User: The target is a UBC core domain-containing protein from Ascomycota: MSSIRNKRLAKELKTISTQSHRGISVSAPSLEEILVVLEISDNPLYGDRYTLRMRVPAQYPIESPETQFIVTAGSPRVPLHPHVYSNGHICLDILYSGWSPVHGIMSLALSIQSMLAGNTLAQRPPDDEQYSGRVGAQSSKKTQFVFHDDTV

The starting design is an 86-residue minibinder: NKKLIRKMEKLIKLYEEYKKLGGKNTELNEEVEALIKMFDLAMEERKKGNIEKAEKLAKVIEEHEEDMEEYAEELEEEIEELEEQQ

Computed backbone of the complex, before any changes:
Amino acid sequence: MSSIRNKRLAKELKTISTQSHRGISVSAPSLEEILVVLEISDNPLYGDRYTLRMRVPAQYPIESPETQFIVTAGSPRVPLHPHVYSNGHICLDILYSGWSPVHGIMSLALSIQSMLAGNTLAQRPPDDEQYSGRVGAQSSKKTQFVFHDDTV
Amino acid sequence: NKKLIRKMEKLIKLYEEYKKLGGKNTELNEEVEALIKMFDLAMEERKKGNIEKAEKLAKVIEEHEEDMEEYAEELEEEIEELEEQQ
């Protein structure tokens, strides 16, 4: 039986391959892992290339992909942002409570690109050192964020 | 989208009967439940007045119209087999 996840991903990846998006490069080493390389052209805070790893759960698109920044040879650091932890975890509601099946790989990539592009504060979340030490390599879907601005 | 709603309502009724009879096909359960959850989300957004979001969810569901038909046929077969075992 071909799963809804696999059918949805195949369609999304086909659409992505036929449409270019500035500063967003998507690759799919497997059906369960998507890599997205971001470039931010309009913000001097973000001059590197940044890589997102999206692990796609069996219940996708009901459940969001597990998404975080990772360090690679071509993406040497996790971007400094008040909602991005040094371990690569991202405190952004579209990945959690704001997720909906209308979103997908590209819409997540665009949302995160926009979050970086609009930022003026080159800093970590106030609890970064505590959070990153506490959770280690745990999945971001299994941890609890302290949302400092959980309204508006 | 009355045709889509009618197909989804048929699928829900078949699924409820299938579960009542003790249906155990894990893959079928997971796939049917995913469609039902998407439909419930679309209905909730419509009730909230988020019409644009509800329409986008309906388009996601429409992409699975053939799956709805396939799963309904599979549920009918499973129900018939379960009733023969009762």

Where do they meet?

Reply: The site comprises the target's N-terminal residues Met1 to Ser3, the adjoining helix carrying Ile4, Arg5, Lys7, Arg8 and Lys11, and loop residues Ala58 to Ile62 and Ser100 to Val102. The binder engages it with its second and third helices. Every structure and binding effect described here is computed, not measured.

User: Each variant is built on the best design so far, the incumbent, and compared with it. Briefly, what is predicted for p.Met38Leu/p.Tyr71Leu and binding?

Reply: The pair impairs it. In the starting binder, Met38 lies against target Ile62 and Pro101, and Tyr71 against target Met1. The variant cannot be placed reliably on the target. Leucine may lack the reach of the original side chains, but the two effects cannot be separated.

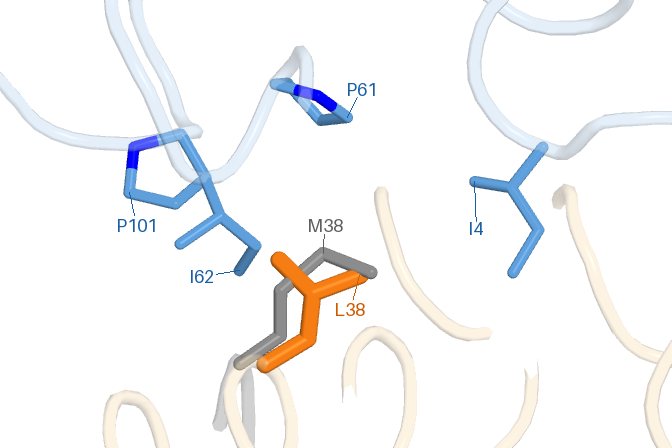
Binder p.Met38Leu near target Ile4, Pro61, Ile62 and Pro101, with the old side chain gray, the new one orange and target residues blue. These views use one predicted model apiece and draw its polar contacts as dashes; only those that persist from model to model count as bonds in the text.

User: If p.Leu35Met goes into the binder, is the modelled complex more or less stable?

Reply: Less stable. Binder Leu35 rests against target Ile4, and with methionine no dependable binding arrangement emerges. Both are hydrophobic, so leucine's compact, branched shape may be what matters.

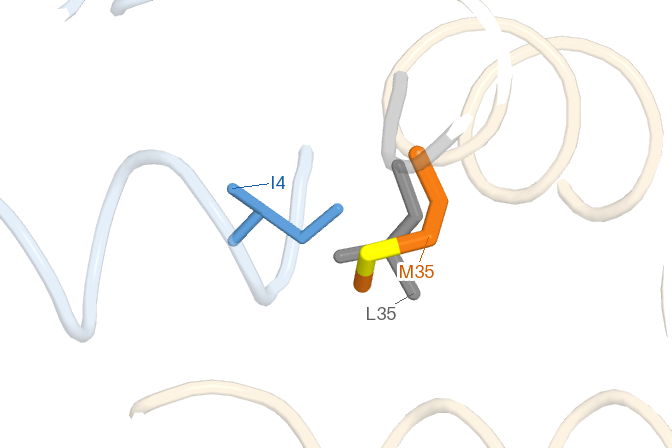
Binder p.Leu35Met beside target Ile4.

User: Does p.Leu35Tyr reduce the binder's predicted affinity?

Reply: Yes, it reduces it. The binder's placement again becomes uncertain. A large ring with a polar tip plausibly fits beside target Ile4 less well than leucine does.

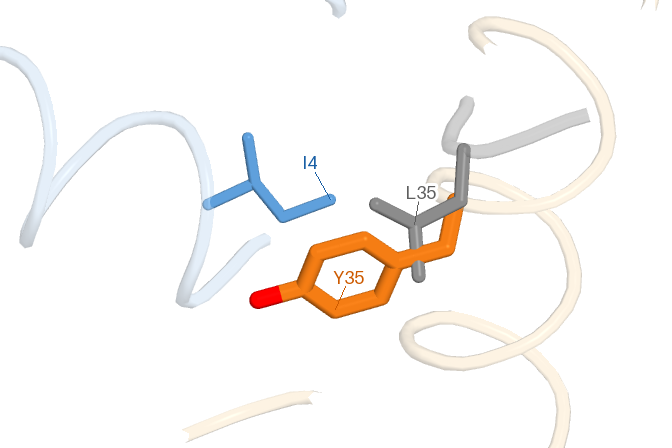
Binder p.Leu35Tyr beside target Ile4.

User: In brief, p.Glu63Ile and predicted binding?

Reply: It impairs it. Binder Glu63, in helix 3, forms a salt bridge with target Lys11, whereas the isoleucine variant has no trustworthy docked structure. The starting design may depend on that charge pair, or a side chain branched so near the backbone may suit the position poorly.

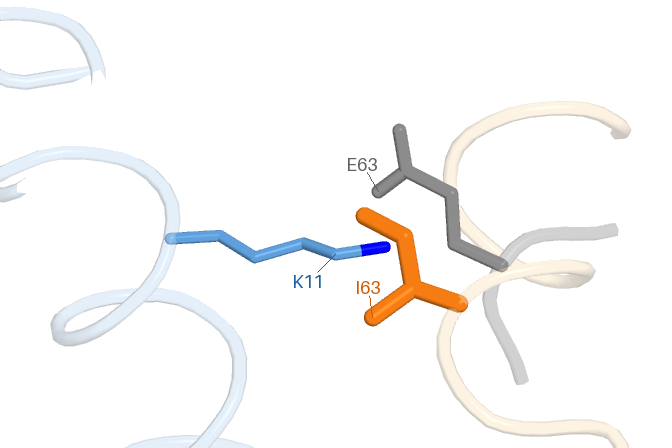
Binder p.Glu63Ile beside target Lys11.

User: With p.Asp67His, is the complex expected to be more or less stable?

Reply: Less stable. Binder Asp67 makes a salt bridge with target Lys7. Histidine is bulkier and has no negative charge to offer the lysine, which could explain why the variant finds no convincing position on the target.

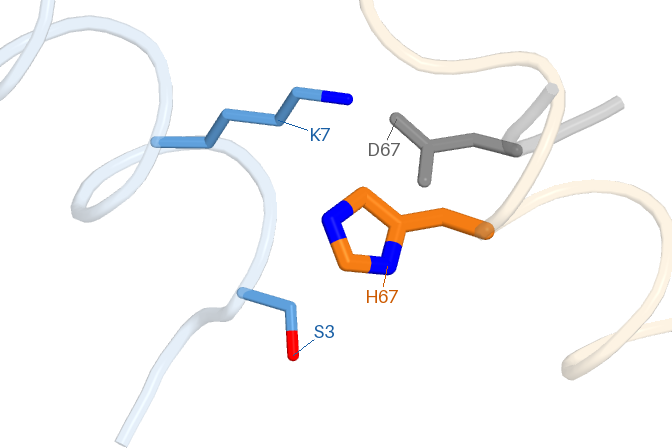
Binder p.Asp67His near target Ser3 and Lys7.

User: Does p.Leu28Tyr lower the computed affinity?

Reply: Yes, it lowers it. Binder Leu28 only grazes target Met1, yet with tyrosine the binding geometry is unresolved. So marginal a contact does not explain the result. None of these replacements is kept, and the starting design is still the incumbent.

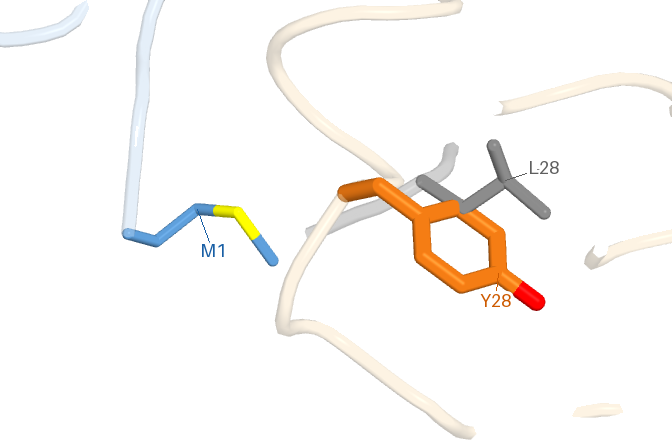
Binder p.Leu28Tyr near target Met1.

User: What is the short prediction for p.Ala34Ile and binding?

Reply: It improves it greatly. Binder Ala34, in helix 2, hardly reaches target Ile4 and Ile62. Isoleucine sits firmly against target Ile4 and Gln59. The larger hydrophobic side chain probably fills space that alanine leaves between the target's helix and the neighboring loop. This variant becomes the incumbent.

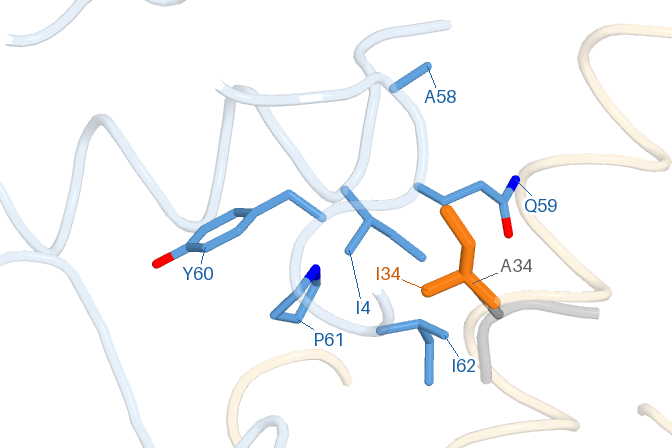
Binder p.Ala34Ile among target Ile4, Gln59, Pro61 and Ile62.

User: If p.Glu74Val is added, is the predicted complex more or less stable?

Reply: About equally stable. Binder Glu74 just brushes target Met1, and valine makes no lasting contact. There seems to be little to lose at this edge of the site. Glu74 stays.

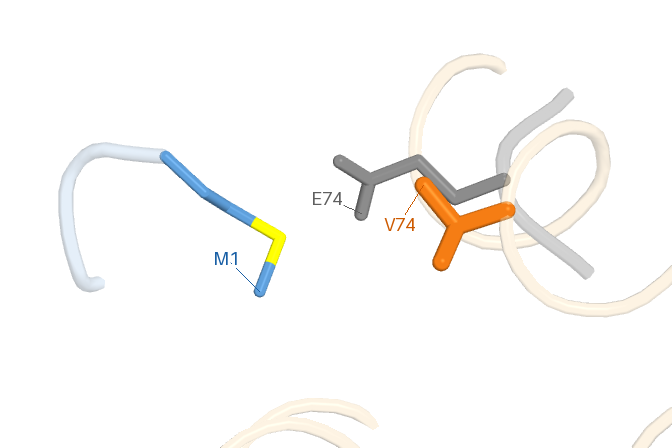
Binder p.Glu74Val near target Met1.

User: Does p.Glu31Asn/p.His64Phe reduce the expected affinity?

Reply: No, it raises it. Binder Glu31 touches target Ser3 and hydrogen-bonds to the backbone of Ile4. Asn31 preserves both interactions and also lies against Ile4. Where binder His64 meets only target Ile4, Phe64 extends to Lys7 and Arg8, and binder Asp67 gains a contact with Ile4 too.

The shorter amide may allow a closer approach, while the phenyl ring may cover the hydrocarbon stems of the basic side chains. Neither can be credited alone, and both enter the new incumbent alongside Ile34.

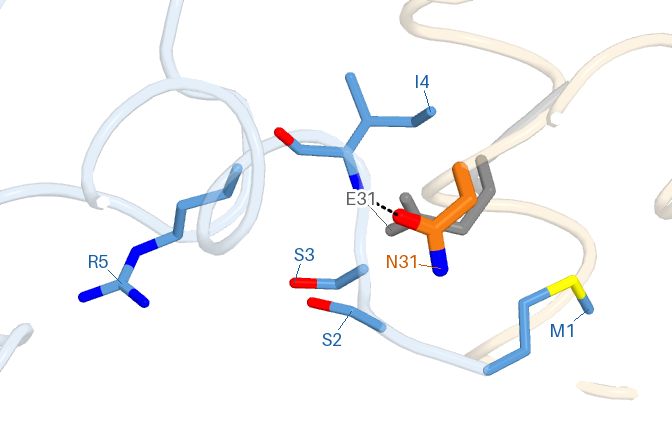
Binder p.Glu31Asn near target Met1 to Arg5.

User: Briefly, p.Glu63Asp and modelled binding?

Reply: No real effect. Like glutamate, binder Asp63 touches target Lys11 and forms a salt bridge with it. The flexible lysine can presumably accommodate the shorter acid. The incumbent keeps Glu63.

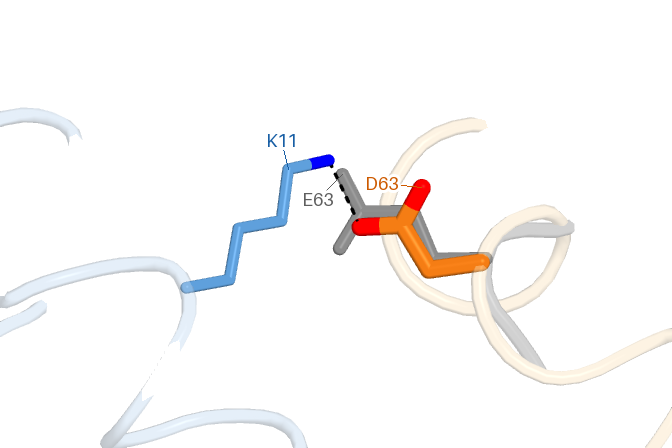
Binder p.Glu63Asp beside target Lys11.

User: Would p.Phe64Ala make the computed complex more or less stable?

Reply: Less stable. Binder Phe64 spans target Ile4, Lys7 and Arg8, and alanine holds on to none of them. This suggests that the ring's coverage of the target helix matters, though it does not show how much phenylalanine gains over histidine. Phe64 remains.

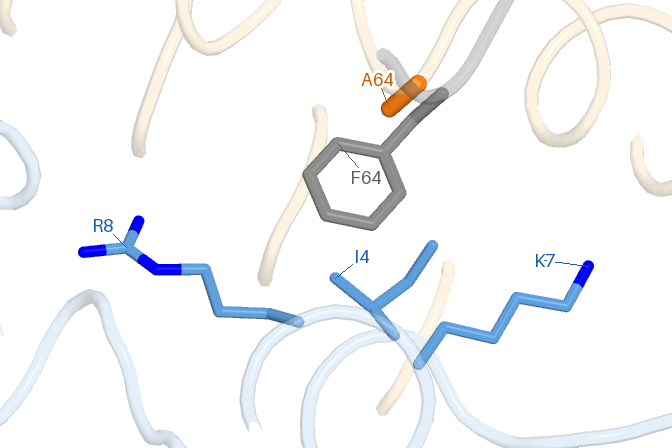
Binder p.Phe64Ala facing target Ile4, Lys7 and Arg8.

User: Does p.Glu63Tyr/p.Glu70Val weaken the predicted affinity?

Reply: No, it leaves it about as is. Binder Tyr63 gives up the salt bridge but lies along target Lys7 and Lys11. Val70 loses the contact Glu70 has with target Met1, and binder Tyr71 loses Met1 as well.

The charge pair at position 63 therefore appears dispensable in this incumbent, perhaps because the ring's packing compensates. Isoleucine at 63 belongs to a variant of the starting design, so the two are not directly comparable. Neither replacement is adopted.

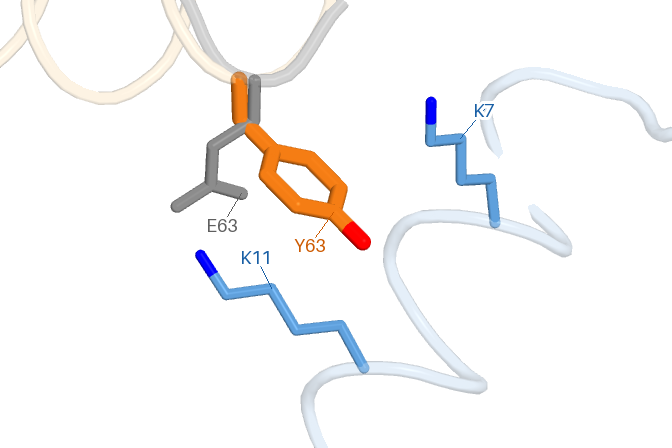
Binder p.Glu63Tyr near target Lys7 and Lys11.

User: In short, what do the predictions say about p.Ile51Thr/p.Glu63Asp and binding?

Reply: No appreciable effect. Binder position 51 has no persistent target contact with either side chain, and Asp63 again keeps the salt bridge to target Lys11. The incumbent stands.

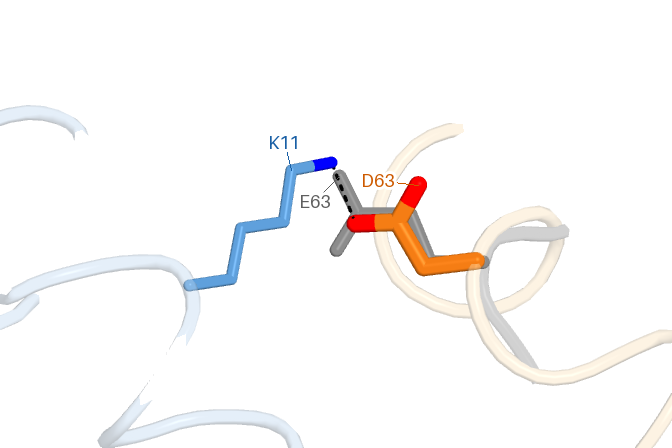
Binder p.Glu63Asp, from the double variant, beside target Lys11.

User: If the binder carries p.Tyr71Ala, is the modelled complex more or less stable?

Reply: About equally stable. Binder Tyr71 contacts target Met1 and Ile4, while alanine retains only Met1. A backbone hydrogen bond from binder Glu30 to target Gln59 also disappears. Neither the ring nor that bond seems essential here, but with no gain, Tyr71 stays.

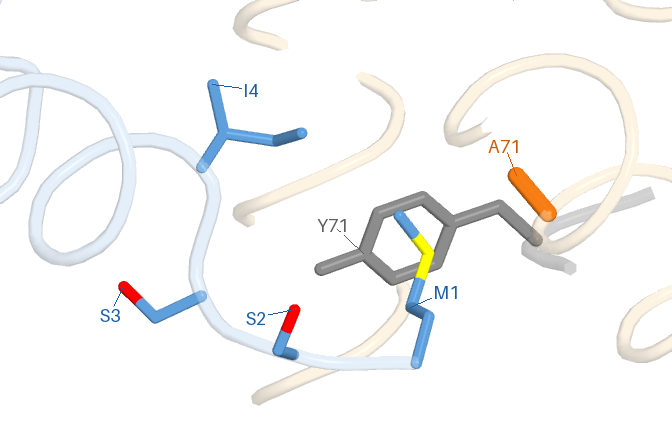
Binder p.Tyr71Ala near target Met1 to Ile4.

User: Is p.Lys20Arg expected to reduce affinity?

Reply: No, it leaves it essentially unchanged. Binder position 20 is in helix 1, where neither lysine nor arginine engages the target, and the replacement conserves the positive charge. It is not carried forward.

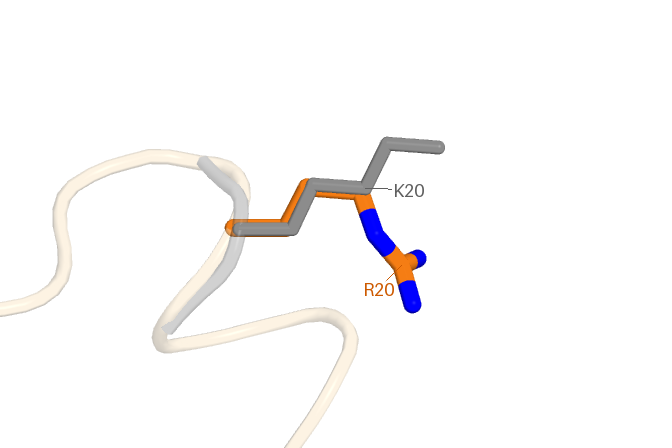
Binder p.Lys20Arg, with no target residue close enough to be drawn.

User: Briefly, p.Glu70Lys and computed binding?

Reply: Little or no effect. Binder Glu70 rests against target Met1, whereas lysine only skims Ser2, and binder Tyr71 loses its own Met1 contact. Since even a charge reversal is tolerated, these contacts at the target's N-terminus probably contribute little. Glu70 is retained.

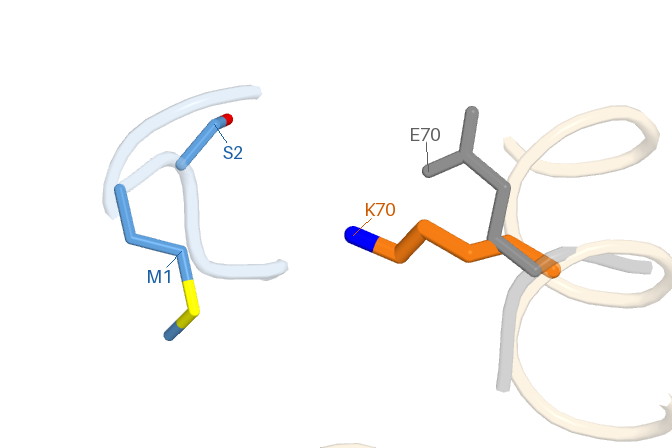
Binder p.Glu70Lys near target Met1 and Ser2.

User: With p.Leu35His/p.Tyr71Phe, is the predicted complex more or less stable?

Reply: Much less stable. Binder His35 still touches target Ile4, and Phe71 keeps tyrosine's contacts with Met1 and Ile4. Elsewhere, binder Glu30 loses its hydrogen bond to target Gln59, and binder Asn31 loses contact with target Ser3.

These small shifts hardly account for so large a drop. A polar histidine against hydrophobic Ile4 is the likelier cause, since methionine and tyrosine at 35 also fare poorly and position 71 tolerates alanine. That remains an inference, because the replacements come together. Both are discarded.

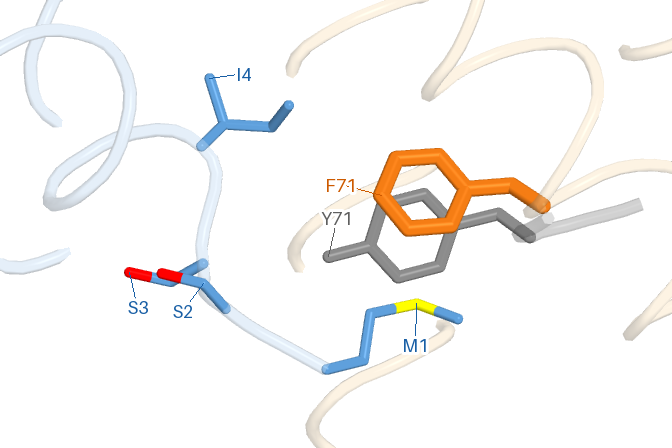
Binder p.Tyr71Phe near target Met1 to Ile4.

User: Does p.Asn31Ile reduce the modelled affinity?

Reply: Yes, it reduces it. Isoleucine keeps binder Asn31's contacts with target Ser3 and Ile4 and adds Met1, but its side chain cannot hydrogen-bond to the Ile4 backbone. Binder Leu28 and Lys56 gain contacts with target Met1 and Val102, respectively. Meanwhile, binder Phe64 loses target Arg8, binder Asp67 loses target Ile4, and the bond from binder Glu30 to target Gln59 goes.

Glutamate and asparagine both make the bond to Ile4, so it plausibly helps seat the binder in a way that extra hydrophobic contact cannot replace. Asn31 stays.

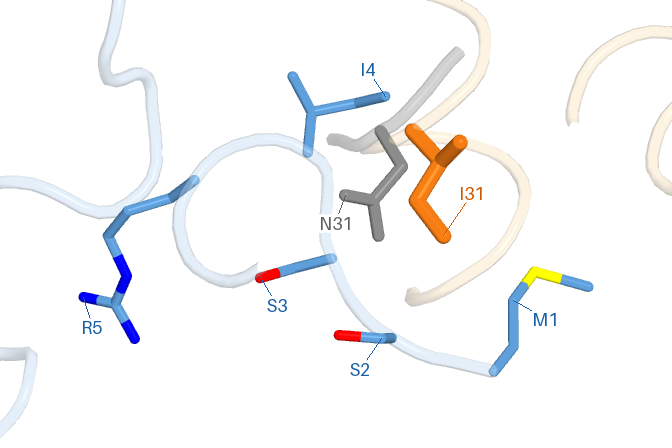
Binder p.Asn31Ile near target Met1 to Arg5.

User: Which design comes out best overall?

Reply: The incumbent carrying p.Glu31Asn/p.Ala34Ile/p.His64Phe. It is predicted to bind far better than the starting design, and its interface is modelled with confidence.

Its sequence is: NKKLIRKMEKLIKLYEEYKKLGGKNTELNENVEILIKMFDLAMEERKKGNIEKAEKLAKVIEEFEEDMEEYAEELEEEIEELEEQQ

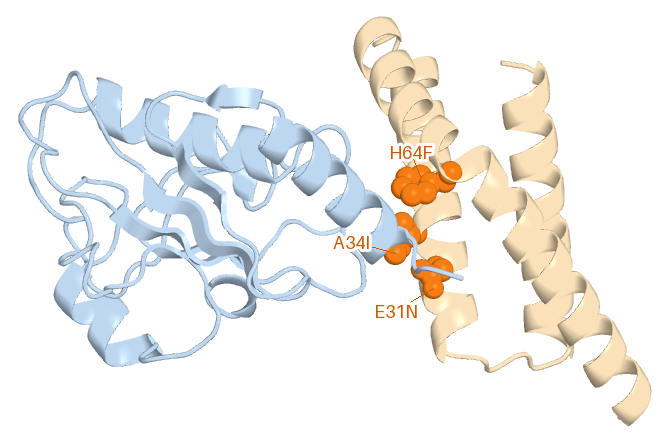
The final complex, with the target pale blue, the binder pale orange and the side chains that differ from the start as orange spheres.

User: What does this target want from a binder?

Reply: The predictions favor close hydrophobic packing around target Ile4. In the binder, that means isoleucine at 34, reaching toward target Gln59 and Ile62, leucine at 35, and a ring such as phenylalanine at 64, extending to target Lys7 and Arg8. Position 31 is best served by a polar side chain, such as asparagine, that can hydrogen-bond to the Ile4 backbone.

Around that core, the predictions favor keeping binder Asp67 opposite target Lys7. Position 63 accepts either acid opposite target Lys11, and tyrosine too, at least alongside Val70. Binder Met38, Leu41, Leu57 and Val60 cover the hydrophobic patch of target Ile62, Pro101 and Val102, although no variant isolates their contributions. Binder positions 70, 71 and 74, near target Met1, look more tolerant, as do 20 and 51, away from the interface.

The predictions disfavor alanine at 34 or 64, isoleucine at 31, and methionine, tyrosine or probably histidine at 35. In the starting design, they also argue against tyrosine at 28, isoleucine at 63, histidine at 67, and leucine at 38 and 71 together.